Target: THAP4-like heme-binding beta-barrel domain-containing protein

Target sequence: MNAFLKVLGAGLMFQAAALGASPASAGEAELALLSSYIGNWQGQGALVGGDKNEPFRCRLAVAKGNQTKVTYTGRCSLVSANLSISGTIAFNDNAKQYEAAMSSNAGFTGLAIGKLQGQKITFDLREQQRDRSGSDVRIGSQILLVDGKITVNFEVEFNNSGDVLHASVPFAR

Starting binder sequence: GLAERARALRDELRERGIPPAEIGLAVLAYIRQNSPRGITARQYRIMQQMNEDMNPEQQEEFIDLLLDIAEQIEEAEAQ

Predicted structure:
Amino acid sequence: MNAFLKVLGAGLMFQAAALGASPASAGEAELALLSSYIGNWQGQGALVGGDKNEPFRCRLAVAKGNQTKVTYTGRCSLVSANLSISGTIAFNDNAKQYEAAMSSNAGFTGLAIGKLQGQKITFDLREQQRDRSGSDVRIGSQILLVDGKITVNFEVEFNNSGDVLHASVPFAR
Amino acid sequence: GLAERARALRDELRERGIPPAEIGLAVLAYIRQNSPRGITARQYRIMQQMNEDMNPEQQEEFIDLLLDIAEQIEEAEAQ
């Protein structure tokens, strides 16, 4: 009698082990979607809303990082300045969202959440900083990973003047 | 200044054949230790994690970014 019940219990353990194989595929599609943006990208734009429009060019390298993360580095050349950024993106399977870290030579270092809707990944970033004169500045950025294309939209509002600068940078590879 | 010493550290470690991941952490730690108001504790932890997650080519780019940040910290502190 006891040996028969132990054999049935062992069969249930084998069944549970087979069910455990399903979690191994969690997050794979989200990582594959993110990884589809790996490559070297170029874009152009203009900073508009100030005294004059300032054209710029950007390069963005997206590559595989460690531990199933994607990394990116970007450089934009303006007339009198260079912007550099570096960052990482991962998919958090528990929270069902993408998480990005970014640092720049413009003084921004922070985290952003990326939302997945269908095959579209959208990062929205809001930050308040001070310029070198101590005046408040609001920075907004939106990063769109849509249909195998990258677009970066950003906006800077200077609280002291109310001036708003903005740009939209479509990237191609 | 801070930027020149951070570059010297990067160059010394590179001469010794230290990998980019370790150079990045060392340069970041040097900047944080020598200008604690220039990088917040939260920013420091974010940058540490970023460096760990990058491949070697992007770690080299990140080291260049850290040196640029050191220059900006030095300039801001001189005012």

Every structure and every verdict on binding here comes from computation, not measurement.

## Round 1

Problem: What does Asp53Gln, in the binder's third helix, do to the starting design?

Solution: Computed binding goes down sharply. Asp53 forms a salt bridge with target Lys69. Glutamine keeps the backbone hydrogen bond to target Asn66 and adds a hydrogen bond to target Thr88, but its neutral amide cannot replace the charge pairing, which probably explains the loss.

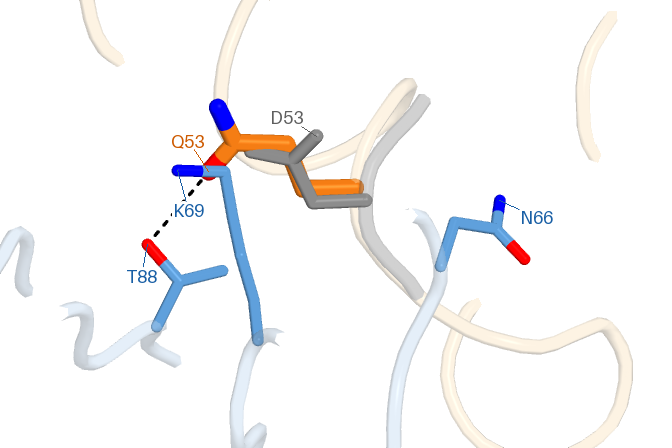
Asp53Gln beside target Asn66, Lys69 and Thr88, with the old side chain gray, the new one orange and target residues blue. The close-ups each come from a single predicted structure, whose polar contacts are dashed; a bond that most other predictions lack is treated as absent in the text.

## Round 2

Problem: How does the starting design respond to Leu65Met in helix 4?

Solution: The substitution is predicted to be advantageous, and this variant becomes the current lead. Both side chains touch target Ser84, Ser103 and Ser104, but methionine trades the target's loop residue Asn105 for strand residues Ile85 and Ser86. Its flexible, unbranched chain may settle better against the sheet.

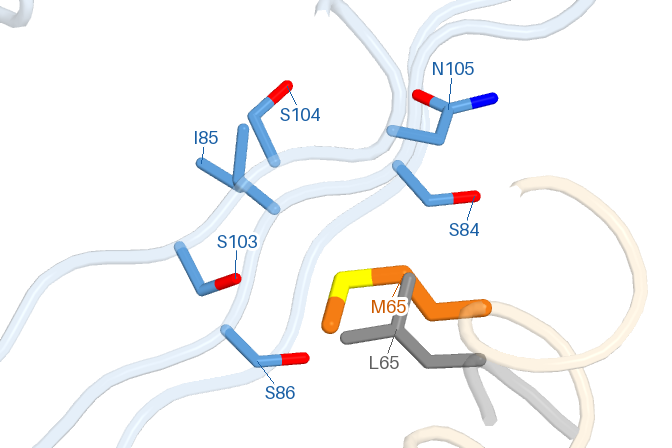
Leu65Met among target Ser84 to Ser86 and Ser103 to Asn105.

## Round 3

Problem: What follows from Gln58Met/Asp68Glu, both in helix 4?

Solution: Computed binding goes up, and both are carried forward. Met58 gives up glutamine's hydrogen bonds to target Ala61 and Thr71 but lies across target Ala61, Ala63 and Thr71 to Thr73. Where Asp68 rested against target Asn105, Glu68 forms a salt bridge with target Arg75 and hydrogen bonds to target Ser84 and Asn105. The broader packing, the new polar contacts or both could be responsible.

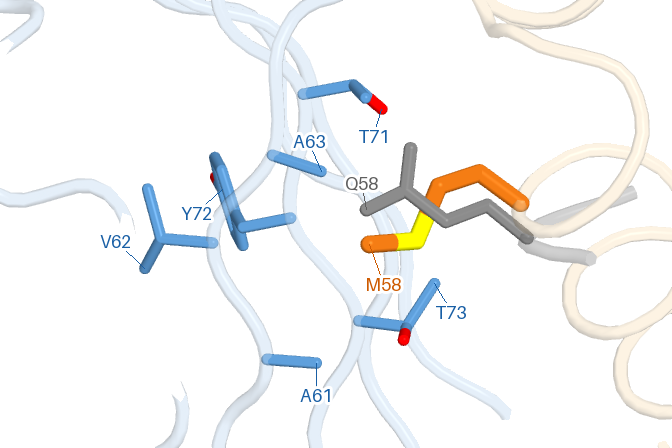
Gln58Met against target Ala61 to Ala63 and Thr71 to Thr73.

## Round 4

Problem: What happens when Glu68Lys reverses a charge in helix 4?

Solution: This is predicted to be severely damaging. The salt bridge to target Arg75 and the hydrogen bonds to target Ser84 and Asn105 disappear, and lysine puts a positive charge near that arginine. Repulsion likely compounds the lost contacts, so Glu68 stays.

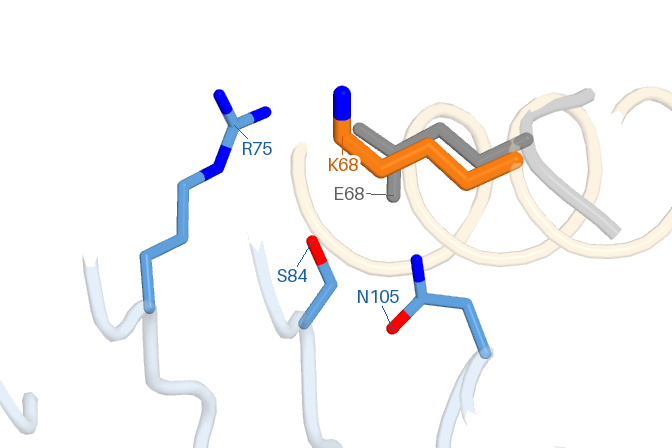
Glu68Lys near target Arg75, Ser84 and Asn105.

## Round 5

Problem: How does Asp53Thr in helix 3 compare with the current lead?

Solution: Computed binding drops steeply. Threonine preserves the backbone hydrogen bond to target Asn66, still touches target Lys69 and Thr88, and also reaches target Thr71. As with glutamine, though, the salt bridge is gone, suggesting that packing cannot stand in for negative charge here.

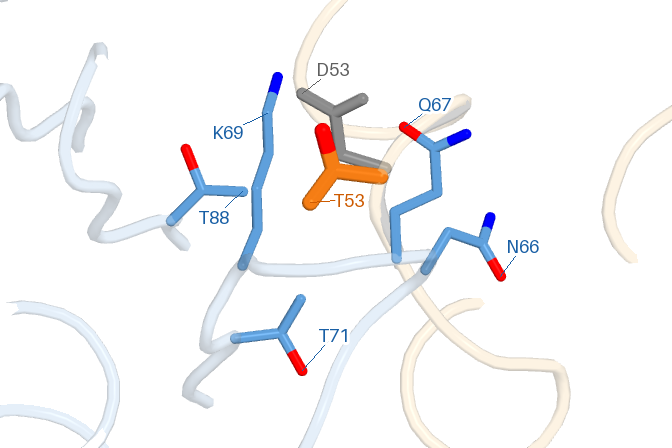
Asp53Thr with target Asn66, Lys69, Thr71 and Thr88.

## Round 6

Problem: What is the effect of Met50Tyr/Met65Thr, in helices 3 and 4?

Solution: The pair is predicted to be highly damaging. In the current lead, Met50 covers target Ser86 and Ala101 to Ser103, while Met65 spans target Ser84 to Ser86 and Ser103 to Asn105. The variant cannot be placed reliably on the target. A rigid ring may be too bulky at 50, or threonine too short at 65.

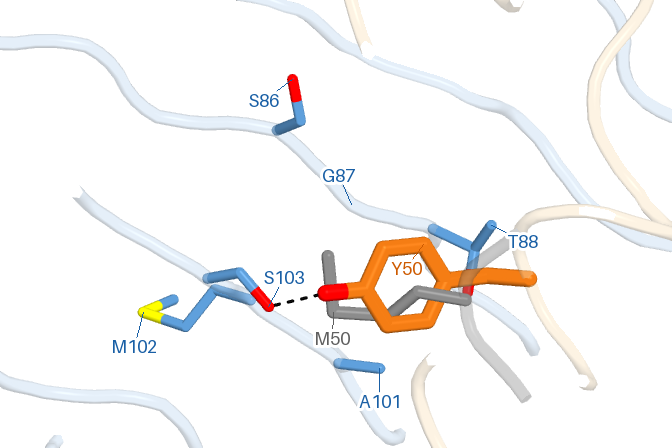
Met50Tyr by target Ser86 to Thr88 and Ala101 to Ser103.

## Round 7

Problem: How does the binder fare with Met54Glu/Met58Asn, in the loop before helix 4 and in that helix?

Solution: Computed binding goes far down, and no dependable bound structure emerges. Met54 had lain against target Ser86 and Gly87, and Met58 against the patch around target Ala63 and Tyr72. Burying a charge or a short amide in their place is plausibly costly, although their effects cannot be separated.

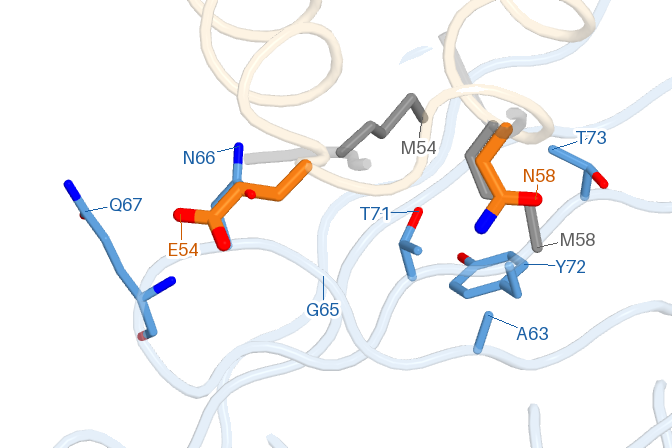
Met54Glu/Met58Asn overlaid on the earlier design's pose, near target Ala63, Asn66 and Thr71 to Thr73.

## Round 8

Problem: What comes of Gln43Ile/Ile46Leu/Met58Ser, spread over helices 3 and 4?

Solution: Together they are predicted to be very damaging. Ile43 still touches target Thr109, while Leu46 keeps target Gly110 and Leu111 but swaps Thr109 for Ala101. Ser58 replaces methionine's broad packing with a hydrogen bond to target Thr71. That is the most visible loss, but the other substitutions may contribute.

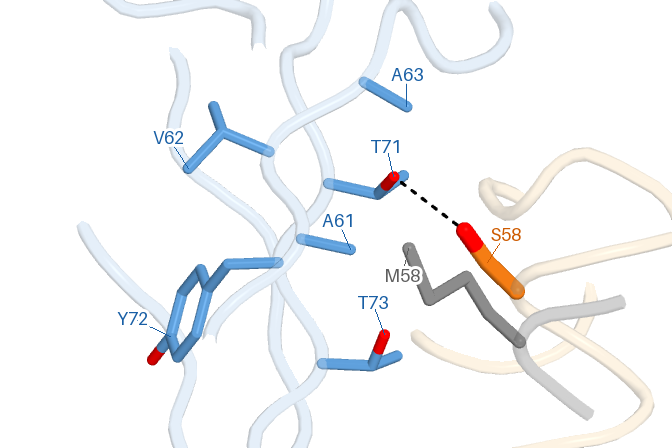
Met58Ser facing target Ala61 to Ala63 and Thr71 to Thr73.

## Round 9

Problem: What does Gln43Glu/Asn55Pro/Glu68Asp do across helix 3, the loop and helix 4?

Solution: Computed binding rises, making this the current lead. Glu43 stays against target Thr109. Pro55 exchanges a hydrogen bond to the backbone of target Lys64 for packing against target Gly65 and Thr71, and may stiffen the loop. Asp68 retains the links to target Arg75 and Ser84, and binder Glu61 now pairs with that arginine too. No substitution can be credited alone.

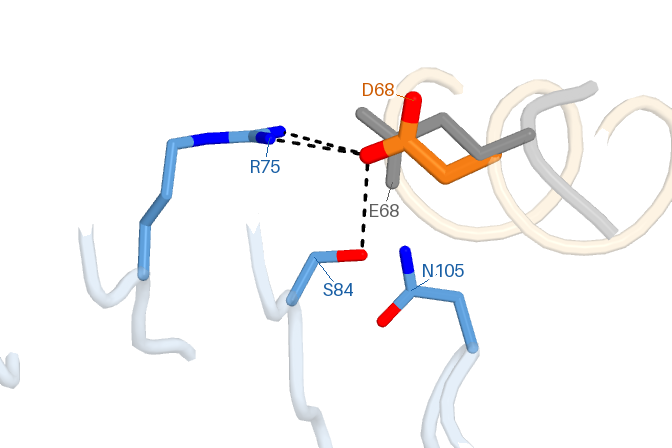
Glu68Asp beside target Arg75, Ser84 and Asn105.

## Round 10

Problem: How does helix 3 take Ile46Met/Met47Asn/Met50Lys?

Solution: The set is predicted to be severely damaging, leaving no trustworthy pose. Ile46 had covered target Thr109 to Leu111 and Met50 target Gly87 and Ala101 to Ser103, whereas Met47 only grazed the target. Burying lysine's charge at 50 is one possible cause, but there are no reliable new contacts to confirm it.

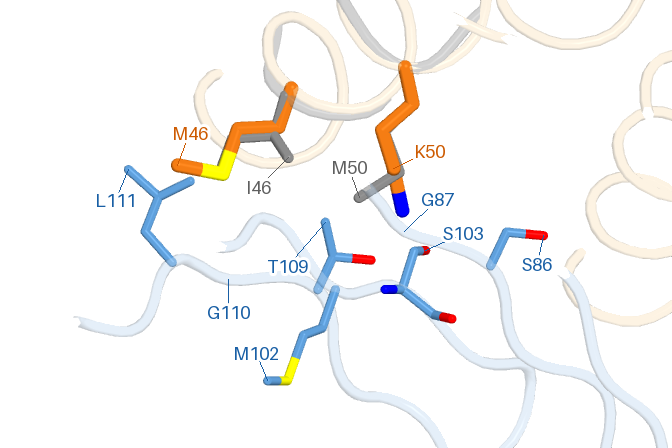
Ile46Met/Met50Lys laid onto the earlier design's pose, with target Gly87, Met102, Ser103 and Thr109 to Leu111.

## Round 11

Problem: Where does Tyr44Phe/Met58Gln, in helices 3 and 4, leave the design?

Solution: Computed binding holds about level, and the current lead is retained. Neither residue at 44 makes lasting contact with the target. Gln58 keeps much of methionine's packing and hydrogen bonds to target Thr71, Thr73 and the Ala61 backbone. Either long side chain seems to serve, which cautions against crediting round 3 to Met58 alone.

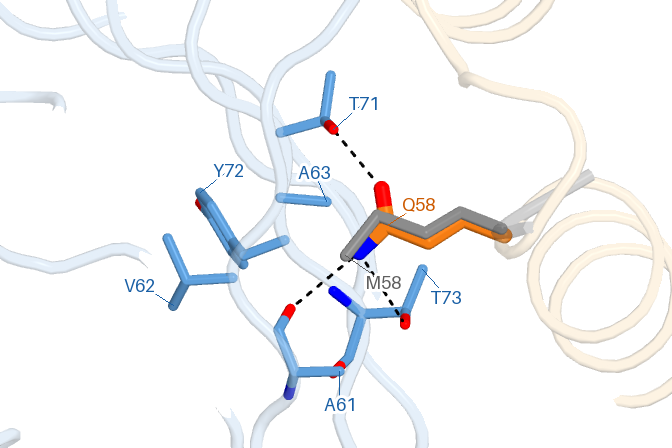
Met58Gln over target Ala61 to Ala63 and Thr71 to Thr73.

## Round 12

Problem: What happens when Ile46Val shortens a side chain in helix 3?

Solution: It is predicted to be tolerated, though it is not adopted. Valine loses touch with target Gly110 but still meets target Thr109 and Leu111. A smaller branched, nonpolar residue apparently covers enough of this strand.

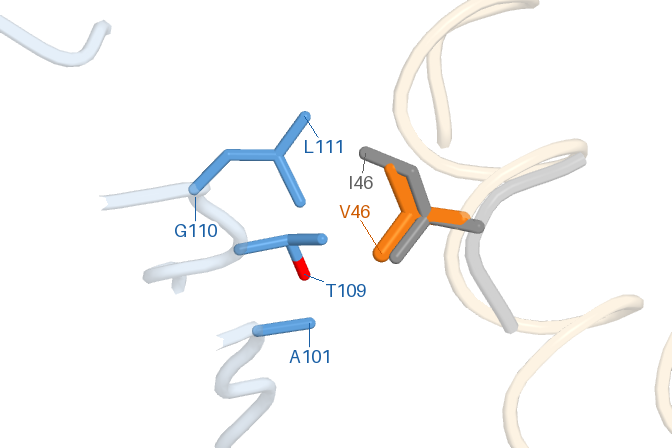
Ile46Val next to target Ala101 and Thr109 to Leu111.

## Round 13

Problem: What is the result of Glu43Asp in helix 3?

Solution: Computed binding barely moves, and Glu43 remains. The shorter acid rests against target Thr109 as glutamate does, so this contact seems to depend little on side-chain length.

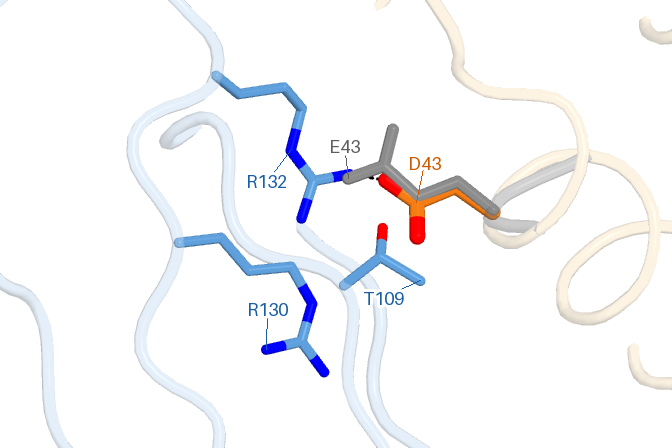
Glu43Asp with target Thr109, Arg130 and Arg132.

## Round 14

Problem: How does Met54Ala/Asp64Tyr/Asp68Gly, in the loop and helix 4, turn out?

Solution: Computed binding goes down. Ala54 only brushes the target where methionine lay against target Thr71 and Gly87, and Gly68 forfeits the salt bridge to target Arg75 and the hydrogen bond to target Ser84. Tyr64 packs against those last two residues, where Asp64 scarcely reached the arginine, but this apparently falls short of compensating.

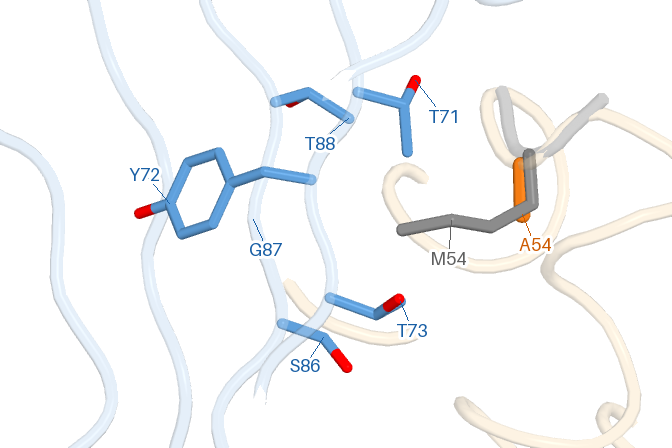
Met54Ala near target Thr71 to Thr73 and Ser86 to Thr88.

## Round 15

Problem: What does an aromatic residue in the loop, Pro55Tyr, bring?

Solution: The substitution is predicted to be tolerated, and proline stays. Tyrosine keeps contact with target Gly65 and leans on target Lys64 and Asn66 instead of Thr71. Proline's rigidity therefore seems dispensable.

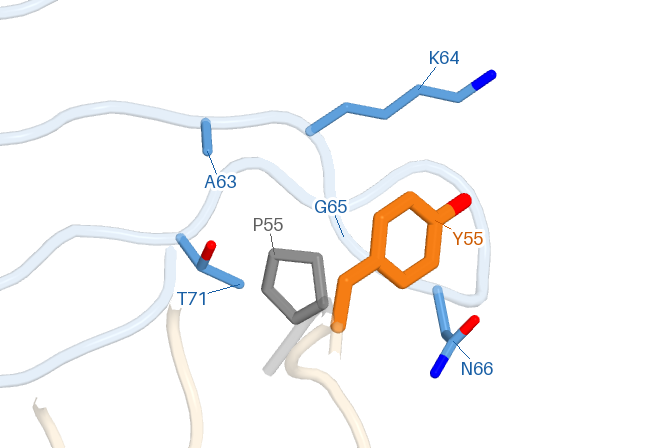
Pro55Tyr alongside target Lys64, Gly65, Asn66 and Thr71.

## Round 16

Problem: And what of a positive charge at the same loop position, Pro55Arg?

Solution: Computed binding is essentially unchanged, so the current lead stands. Arginine leaves target Thr71 and hydrogen bonds to target Asn66 and the Gly65 backbone, while approaching the like charge of target Lys64. These effects may offset one another, or the position may simply be permissive.

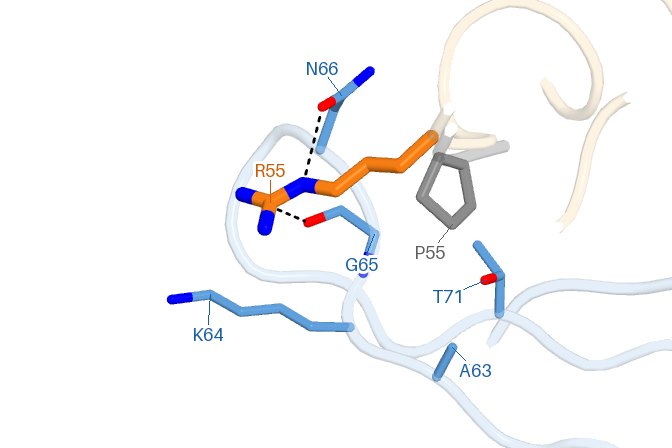
Pro55Arg near target Lys64, Gly65, Asn66 and Thr71.

## Round 17

Problem: How does the design respond to Asp53Arg in helix 3?

Solution: This is predicted to be highly damaging, with no credible bound arrangement. A long, positive side chain replaces the acid that paired with target Lys69. Repulsion and bulk may add to the harm, but the loss of negative charge is what arginine shares with glutamine and threonine here.

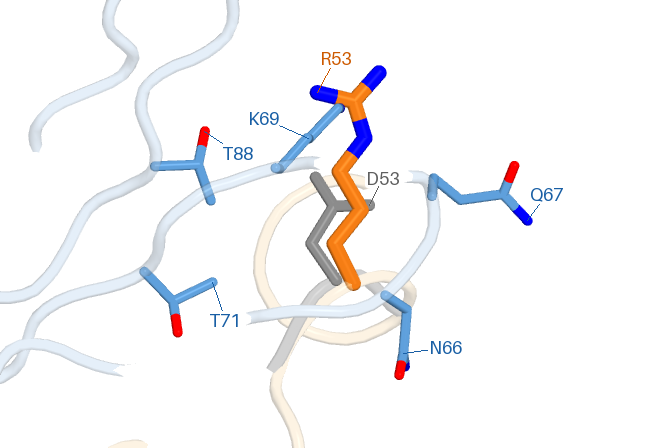
Asp53Arg superimposed on the earlier design's pose, by target Asn66, Lys69 and Thr88.

## Round 18

Problem: What follows from Met47Ser/Met50Trp/Met54Leu, in helix 3 and the loop?

Solution: Computed binding falls steeply, and the variant's placement is uncertain. Met47 had little contact to lose, but Met50 and Met54 both sat against target Gly87 and nearby strand residues. Bulky tryptophan or branched leucine may prevent such a close approach, though neither is tested alone.

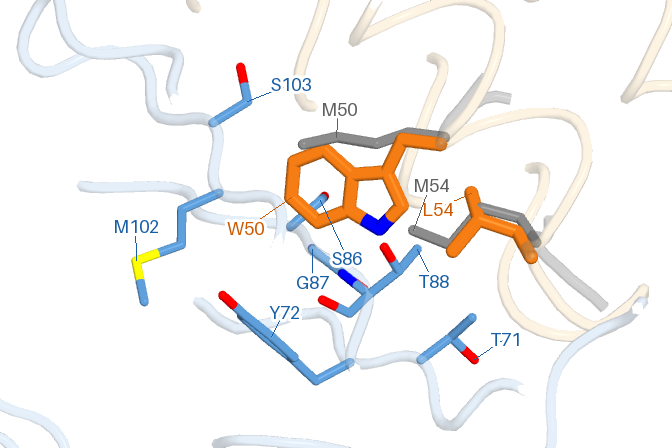
Met50Trp/Met54Leu set onto the earlier design's pose, with target Thr71, Ser86 to Thr88, Met102 and Ser103.

## What the predictions favor

The best design overall comes from round 9, with a confidently modelled interface and computed binding far above the start. It carries Gln43Glu/Asn55Pro/Gln58Met/Leu65Met, with position 68 back at its original aspartate.

Final binder sequence: GLAERARALRDELRERGIPPAEIGLAVLAYIRQNSPRGITAREYRIMQQMNEDMPPEMQEEFIDMLLDIAEQIEEAEAQ

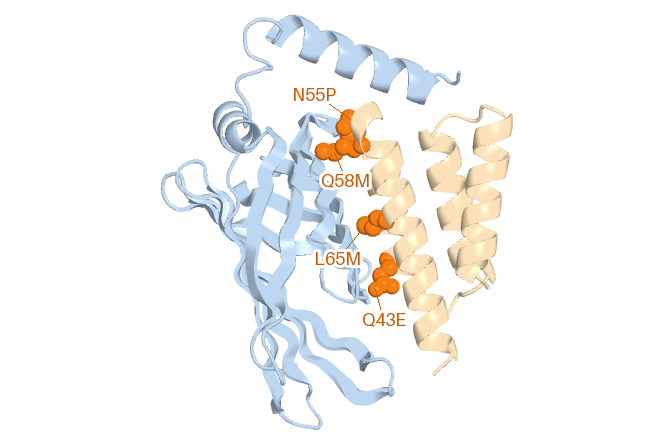
The final complex, with the target pale blue, the binder pale orange and side chains that differ from the start as orange spheres.

The predictions favor a binder that lays flexible, mostly nonpolar side chains across the target's strands and sets acids opposite its positive charges. The clearest preference is for binder Asp53 facing target Lys69. Binder position 68 favors aspartate or glutamate near target Arg75, which binder Glu61 also engages, along with target Arg59.

For packing, methionine is favored over leucine at binder position 65, position 58 suits a long side chain such as methionine or glutamine, and 46 accepts isoleucine or valine. Binder Met50 and Met54 look worth keeping, although they are only ever replaced alongside other residues. There is more freedom at 55, which takes proline, tyrosine or arginine, and at 43, which takes either acid.

The predictions argue against removing the binder's negative charge at 53 or placing a positive one at 53 or 68. Less certainly, they also disfavor aromatic or positive residues at 50 and short side chains at 54, 58 and 65.